# Fitting an antibody to 4-carboxymuconolactone decarboxylase

A glutamate on one helix of the target sits among the heavy-chain loops of our starting antibody, taking hydrogen bonds and leaning against an aromatic ring. The target is 4-carboxymuconolactone decarboxylase from Pseudomonadota, possibly just one domain of it, and the binder is an antibody Fv. All structures and binding effects here are computed, and none has been tested experimentally.

Target: MVNNPGHQAFGDFAPAAADFTDRVLFGEVWERPQLNSRDRSLITITNLVSQYRINELGFHIKKGIENGLSKEEIIEVITHLAFYAGWPAAMSALNIAKNVFKDLDI

Starting antibody: VH: QVQLRESGPGLVKPSQTLSLTCTVSGDSISKGIHHWNWIRQRPGRGLEWIGYIFGNSTTNYNPSLRSRIAISLETAKNQLSLRLSSVSAADTAIYYCARLDQIKSKNYHGLAFEFWGQGTLVTVSS VL: DIQMTQSPSSLSASVGDRVTITCRASHNNYNEVNWYQQKPGKAPKLLIYATDNLLSGVPSRFSGSGSRTDFTLTISSLQPEDFAAYYCQQKGSIQITFGQGTRLEIK

The predicted pose of the binder on its target:
């Protein structure tokens, strides 16, 4: 509702996709009890880094911090992934993380 | 150290909008790592979470109150604000502002309410 | 939507007693639980964070434990200053939920 990233991004242009994003992805999938939100953020960031999904990564780094991941933990995740997802993907992710931390003044 | 202080009218008439301000001293509210929260306690009742603002822009509200809440930051004044519209007697409560902090544990940070304001009583009455 | 139910709602105990307060989540979402103490007319005060971590400056007679849906706060030897209300709290992805509270009275 007030925090509706799908609708903020695509509400007028793609109302069904915006609704699925806000209602189903964040409202249902992220609220499922099998994993807590911190772990869901960790998995999501890992996948976005590994698949070189730069456009979505910044949002999910910020969401990870909201869900309790520290700046130090996020840097460590990306550093670790340099050895599994490749150095160019990790370097791009570090640049995105640096900008997110700057925007949050941390 | 960080201190929070609520201020606002102690009496609000039914159907009006309740407006509260939380003044923060000892730290900058513009730091985006914190969740700035409003929490209330109705007479004889427990603590009820109202909502938070995170990263200076992301707001999340208690679903039971969501349609009536607006939480915002005034960074130039180092203030957090709450607006609660269309109040009734059920909104009579002590209102607290509180900061949810990452607190380091052995292996990771926990999120908990370490800093609270003193609370301010708001009575909704004719 | 998760609910946190505390037991008992109130209790009386004597100085020196071991006191246990429980907090049950309506389902397991693998979230940690925090505990707060609130004395009359005062703001809540954090005691335990992340289920079992004692905040610096809180007396060692306080401890927390639990996992999944069942969490406990224990006071090993009750002191007169422990007369207060106690609340558990959990944060999900969006919502923050408090237990309804437990009032502890000293005989």

That glutamate is E66. Target residues have no prefix, while H: and L: mark the antibody's heavy and light chains, each numbered sequentially. A script chooses the replacements, and each design is built on the running best and compared with it.

## Design 1: H:Y108G and L:Y30H

Problem: H:Y108, in CDR-H3, has no lasting target contact. L:Y30, in CDR-L1, rests against Q34 and N36, its backbone hydrogen-bonding to N36. Would glycine and histidine, respectively, tighten or loosen the predicted grip?

Solution: Tighten it, in the model, making this the running best. L:H30 keeps those contacts and adds a hydrogen bond to the Q34 backbone, while H:G108 grazes E73. A smaller, polar ring may suit this loop's exposed backbone, though either replacement could be responsible.

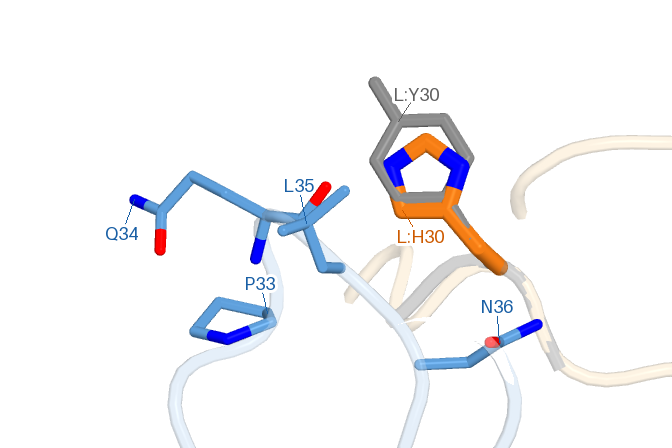
L:Y30H beside P33, Q34, L35 and N36, with the old side chain gray, the new one orange and target residues blue. In every panel, a dashed line is a polar contact in that particular model; the discussion ignores those that don't recur across predictions.

## Design 2: H:L111K

Problem: H:L111, in CDR-H3, lies against G68. Indicate whether lysine there raises, lowers or preserves predicted binding.

Solution: It lowers predicted binding sharply, and the antibody can no longer be placed reliably. Glycine has no side chain, so leucine can cover the backbone closely. Lysine probably brings a charge into a snug spot with nothing to balance it.

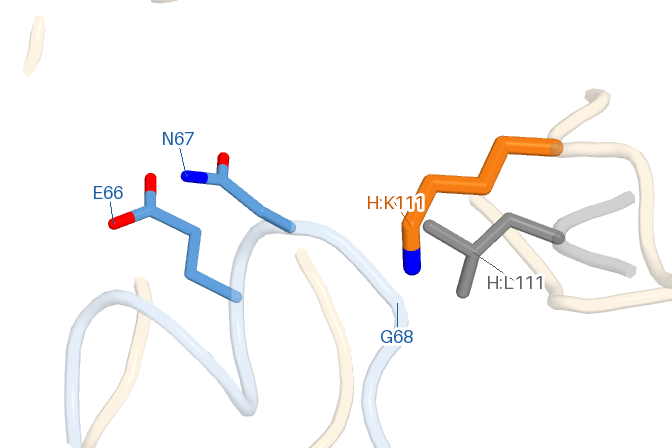
H:L111K near E66, N67 and G68.

## Design 3: H:Y52V, H:S57R and H:Y61L

Problem: In CDR-H2, H:Y52 touches and hydrogen-bonds to E66, H:S57 hydrogen-bonds to K62, and H:Y61 rests on V2. In what direction, if any, would these replacements move predicted binding?

Solution: Far downward, with no dependable model of the complex. Valine cannot supply tyrosine's hydrogen bond, and arginine would put positive charge beside K62. Both are plausible causes, but neither is separated from H:Y61L.

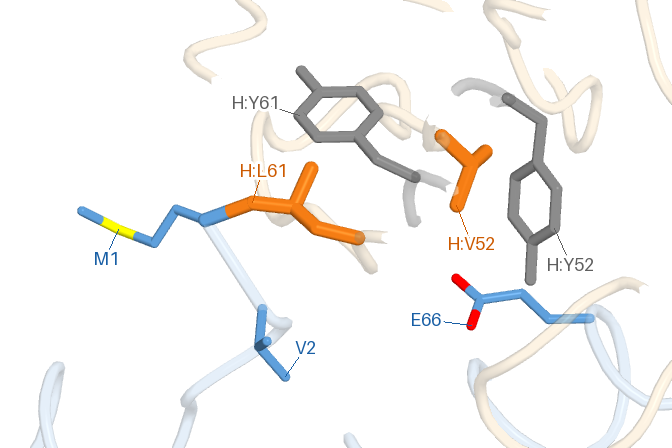
H:Y61L and H:Y52V with M1, V2 and E66.

## Design 4: H:T59R

Problem: H:T59, in CDR-H2, hydrogen-bonds to the M1 backbone and pairs backbone to backbone with N3. Any predicted binding penalty from arginine?

Solution: None to speak of is predicted, and no bonus either, so the running best stays. The M1 bond disappears while the N3 pairing survives. A bond between backbones needs no particular side chain, which may explain the tolerance.

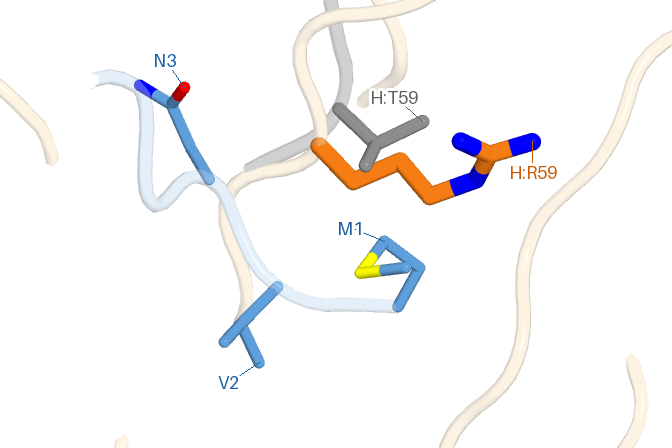
H:T59R beside M1, V2 and N3.

## Design 5: H:F54R and H:G55V

Problem: In CDR-H2, H:F54 lies across K62, I65 and E66, while H:G55 brushes K62 and L104. Could arginine and valine cost the binder some of its grip?

Solution: Yes, the predicted grip loosens greatly, and the binding position becomes uncertain. Phenylalanine covers I65 and the carbon stems of its charged neighbors, a job arginine probably does poorly. Valine may also strain the loop.

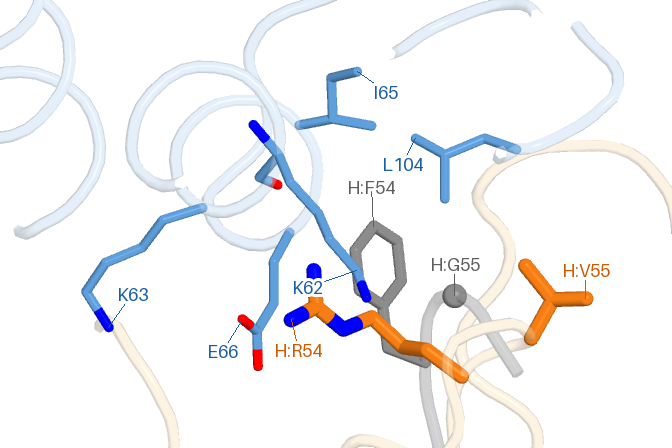
H:F54R and H:G55V laid onto the earlier design's pose, with K62, K63, I65, E66 and L104.

## Design 6: H:Y52R and H:F54R

Problem: H:Y52 hydrogen-bonds to E66, and H:F54 spans K62, I65 and E66. Would arginine at both positions tighten or loosen the predicted grip?

Solution: Loosen it severely, with no convincing arrangement emerging from the model. Positive charge looks attractive beside a glutamate, but it apparently cannot make up for losing both rings, and K62 may repel it.

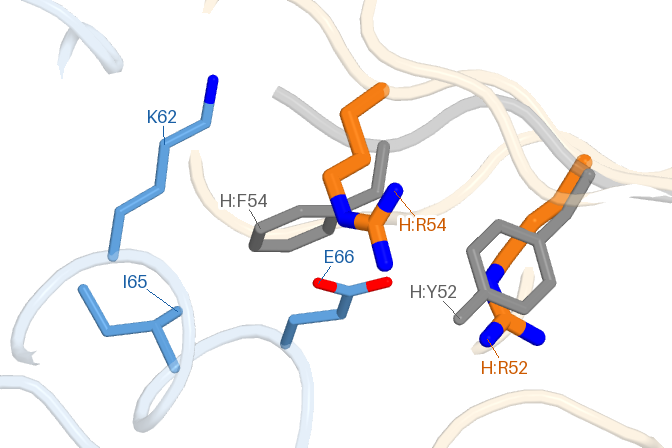
H:F54R and H:Y52R laid onto the earlier design's pose, with K62, I65 and E66.

## Design 7: H:F54D

Problem: H:F54 covers the helix at K62, I65 and E66. Indicate whether aspartate raises, lowers or preserves predicted binding.

Solution: It lowers predicted binding drastically, leaving no trustworthy pose. This time the loss belongs to H:F54 alone. Aspartate could in principle pair with K62, but it is likely too short and polar to cover I65, and it shares the charge of E66.

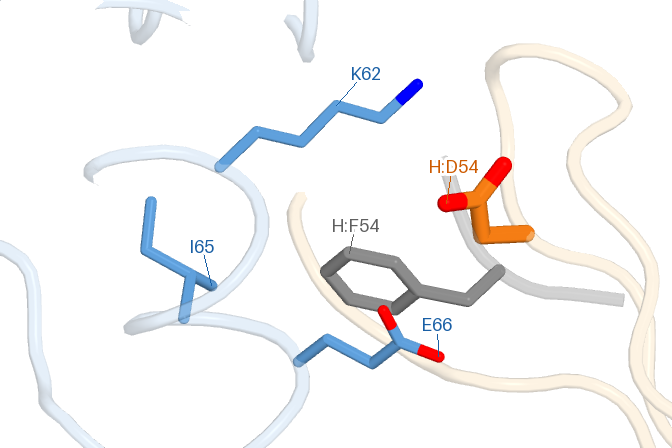
H:F54D laid onto the earlier design's pose, with K62, I65 and E66.

## Design 8: H:F54Q, H:G55Q and H:T59V

Problem: H:F54 sits on K62, I65 and E66, H:G55 skims K62 and L104, and H:T59 bonds to the M1 and N3 backbones. Which way, if any, would these replacements move predicted binding?

Solution: Steeply downward, and the model cannot settle on a placement. Glutamine is neutral but still lacks a broad nonpolar face. Losing the ring is the likeliest cause, although the other replacements may contribute.

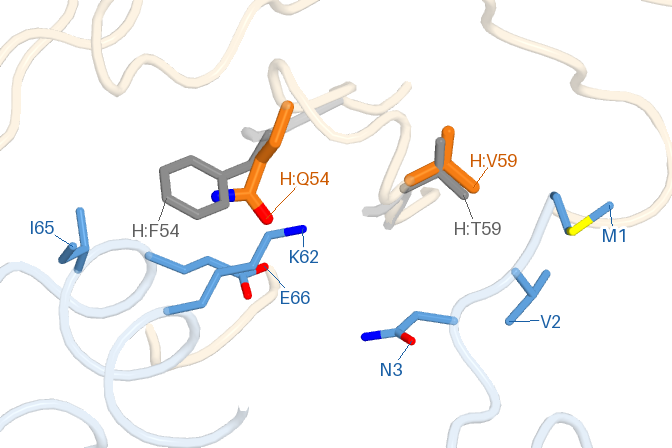
H:F54Q and H:T59V laid onto the earlier design's pose, with M1, V2, N3, K62, I65 and E66.

## Design 9: H:G110R

Problem: H:G110, in CDR-H3, makes no consistent contact with the target. Any predicted binding penalty from arginine?

Solution: None; the prediction is a bonus, and this becomes the running best. H:R110 lands near R38, a like charge. The H:H109 backbone gains a hydrogen bond to E73, while H:Q102 loses one to the I65 backbone and L:H30 stops resting against N36. These contacts do not readily explain the gain, though replacing glycine might steady the loop.

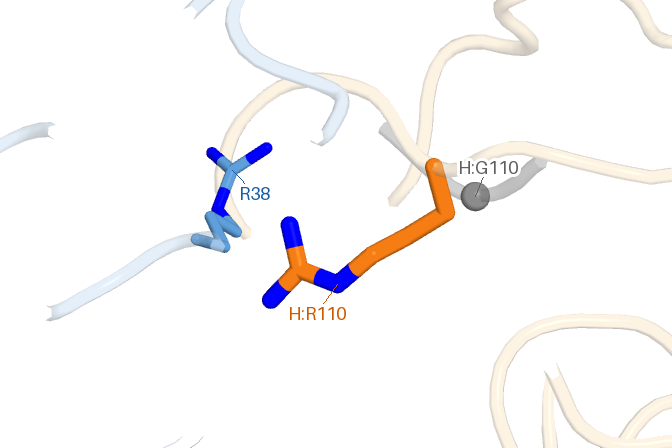
H:G110R near R38.

## Design 10: L:N29K, L:G92R and L:I94V

Problem: L:N29, in CDR-L1, leans on P33. In CDR-L3, L:G92 grazes S37 and L:I94 rests against E31. Could these replacements cost the binder some grip?

Solution: Yes, the modeled grip loosens, so the running best stays. L:R92 hydrogen-bonds to the E31 backbone, but L:K29 only brushes P33 and L:V94 hardly reaches E31. The lost packing may outweigh the new bond, with no one replacement clearly responsible.

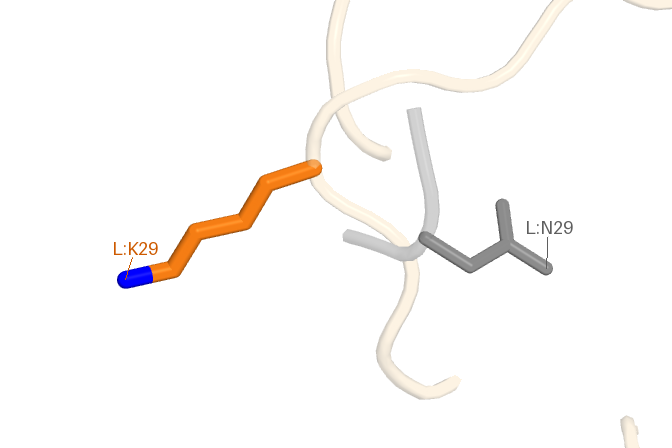
L:N29K, with the old binder laid onto the new pose and no target residue close enough to draw.

## Design 11: H:S30R, H:F54V and H:Y61F

Problem: H:S30, in CDR-H1, skims L104 and D105. H:F54 covers K62, I65 and E66, and H:Y61 now only brushes M1 and V2. Would these replacements tighten or loosen the predicted grip?

Solution: Loosen it greatly, in the model. H:V54 reaches only E66, H:R30 grazes L104, and H:F61 loses steady contact. H:I33 shifts from I106 to L104 and H:Q102 regains its I65 bond, but H:H35 and H:Y52 lose their hydrogen bonds to E66. Valine is nonpolar yet probably too small to span the helix, although its effect is not isolated.

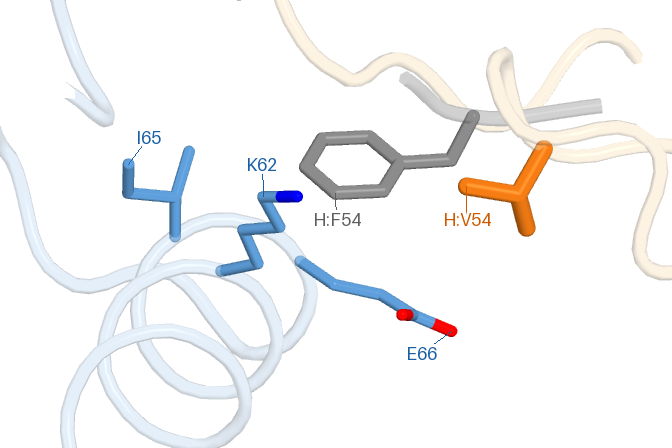
H:F54V with K62, I65 and E66.

## Design 12: H:Y61V and H:L111A

Problem: H:Y61 lightly touches M1 and V2, and H:L111 covers G68. Indicate whether valine and alanine raise, lower or preserve predicted binding.

Solution: They lower predicted binding a great deal, and no reliable complex emerges. Alanine would likely leave a gap over G68, which fits the sensitivity seen with H:L111K. H:Y61V may also matter, perhaps within the antibody's own fold.

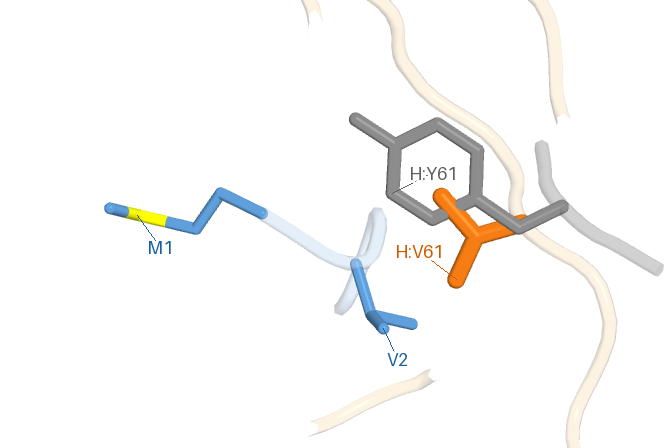
H:Y61V near M1 and V2.

## Design 13: H:S30A and H:L111P

Problem: H:S30 makes glancing contact with L104 and D105, while H:L111 sits against G68. In what direction, if any, would alanine and proline move predicted binding?

Solution: Sharply downward, with the antibody's placement left in doubt. Proline lacks leucine's reach and restricts the backbone, so it is the likelier cause, though H:S30A is not tested alone.

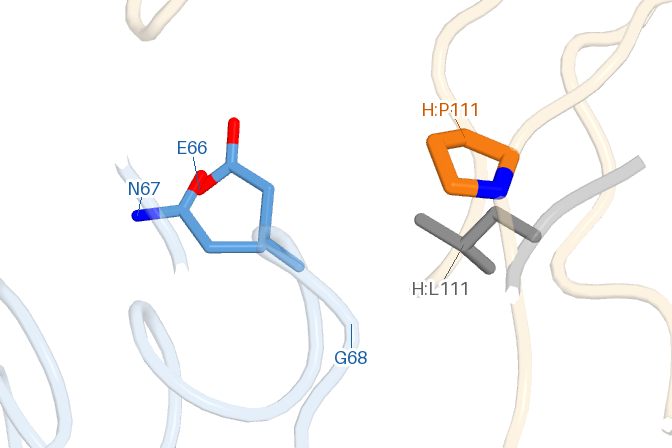
H:L111P near E66, N67 and G68.

## Design 14: H:H35L, H:S57D and L:I94S

Problem: H:H35, in CDR-H1, touches E66 and hydrogen-bonds to its backbone. H:S57 hydrogen-bonds to K62, and L:I94 lies against E31. Any predicted binding penalty from these replacements?

Solution: None; the model gives a bonus, and this becomes the running best. H:D57 forms a salt bridge with K62, and L:S94 hydrogen-bonds to E31. H:L35 still touches E66 without the hydrogen bond, and H:Q102 recovers its bond to the I65 backbone. Giving charged target residues complementary partners probably helps, but the credit belongs to the set.

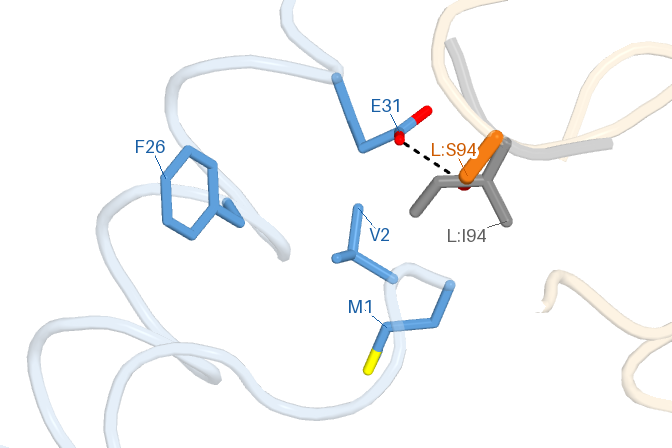
L:I94S with M1, V2, F26 and E31.

## Design 15: H:Y52R

Problem: H:Y52 presses against E66 and hydrogen-bonds to it. Could arginine alone cost the binder some grip?

Solution: Yes, the predicted grip loosens, and the running best stays. H:R52 does form a salt bridge with E66, H:K31 gains contacts with D103 and L104, and H:Q102 moves from S70 to G68. Meanwhile, L:N29 leaves P33 and L:H30 loses its backbone bond to N36. Tyrosine's ring and hydroxyl may seat the whole antibody better than a flexible charged side chain does.

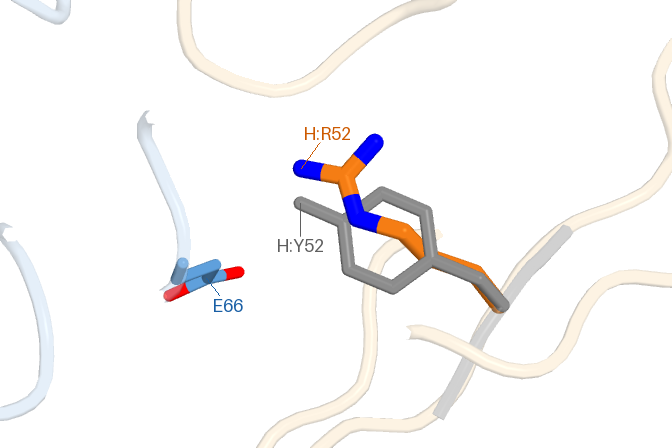
H:Y52R beside E66.

## Design 16: H:G55N and L:G92T

Problem: The H:G55 backbone now hydrogen-bonds to K62, and L:G92 brushes S37. Would asparagine and threonine tighten or loosen the predicted grip?

Solution: Neither, likely; predicted binding is about the same, and the running best stays. H:N55 trades the backbone bond for packing against K62 and L104, and L:T92 skims E31 and S37. H:Q102 picks up G68, H:L111 picks up N67, and the L:S94 backbone bonds to E31. Extra contacts evidently need not improve a design.

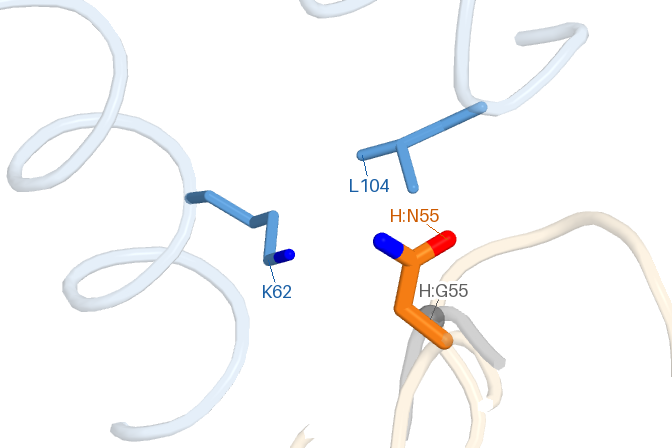
H:G55N with K62 and L104.

## The final design

Design 14 is the best overall, carrying H:H35L, H:S57D, H:Y108G, H:G110R, L:Y30H and L:I94S. It is predicted to bind far better than the start, with moderate confidence in the modeled interface.

Final antibody: VH: QVQLRESGPGLVKPSQTLSLTCTVSGDSISKGIHLWNWIRQRPGRGLEWIGYIFGNDTTNYNPSLRSRIAISLETAKNQLSLRLSSVSAADTAIYYCARLDQIKSKNGHRLAFEFWGQGTLVTVSS VL: DIQMTQSPSSLSASVGDRVTITCRASHNNHNEVNWYQQKPGKAPKLLIYATDNLLSGVPSRFSGSGSRTDFTLTISSLQPEDFAAYYCQQKGSSQITFGQGTRLEIK

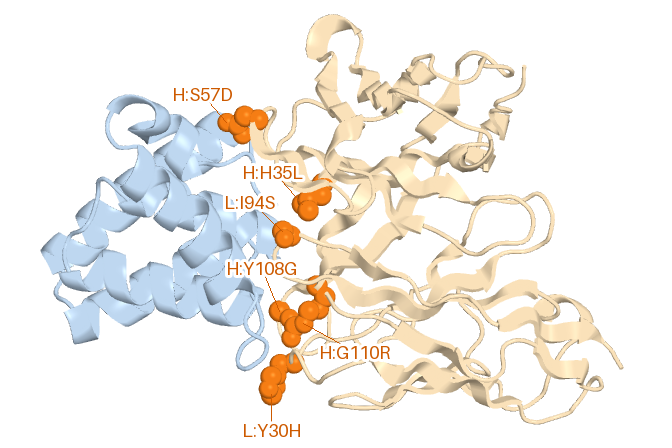
The final complex, with the target pale blue, the binder pale orange and side chains that differ from the start as orange spheres.

## What this target wants from a binder

The predictions favor an interface built on the K62, I65 and E66 helix and the loop after it. They favor a broad aromatic ring at H:F54, a ring with a hydrogen-bond donor at H:Y52, and a sizable nonpolar side chain at H:L111 over G68.

Around that core, the favored design offers K62 a negative charge from H:D57, E31 a small hydroxyl from L:S94, and the Q34 backbone a polar ring from L:H30, though each arrives with other replacements. H:R110 helps on its own for unclear reasons, and H:T59 tolerates arginine.

The predictions argue against shrinking or charging the core side chains, even to gain a salt bridge with E66. They also caution against positive charge beside K62 and against giving up packing on P33, although the evidence for both comes from combined replacements.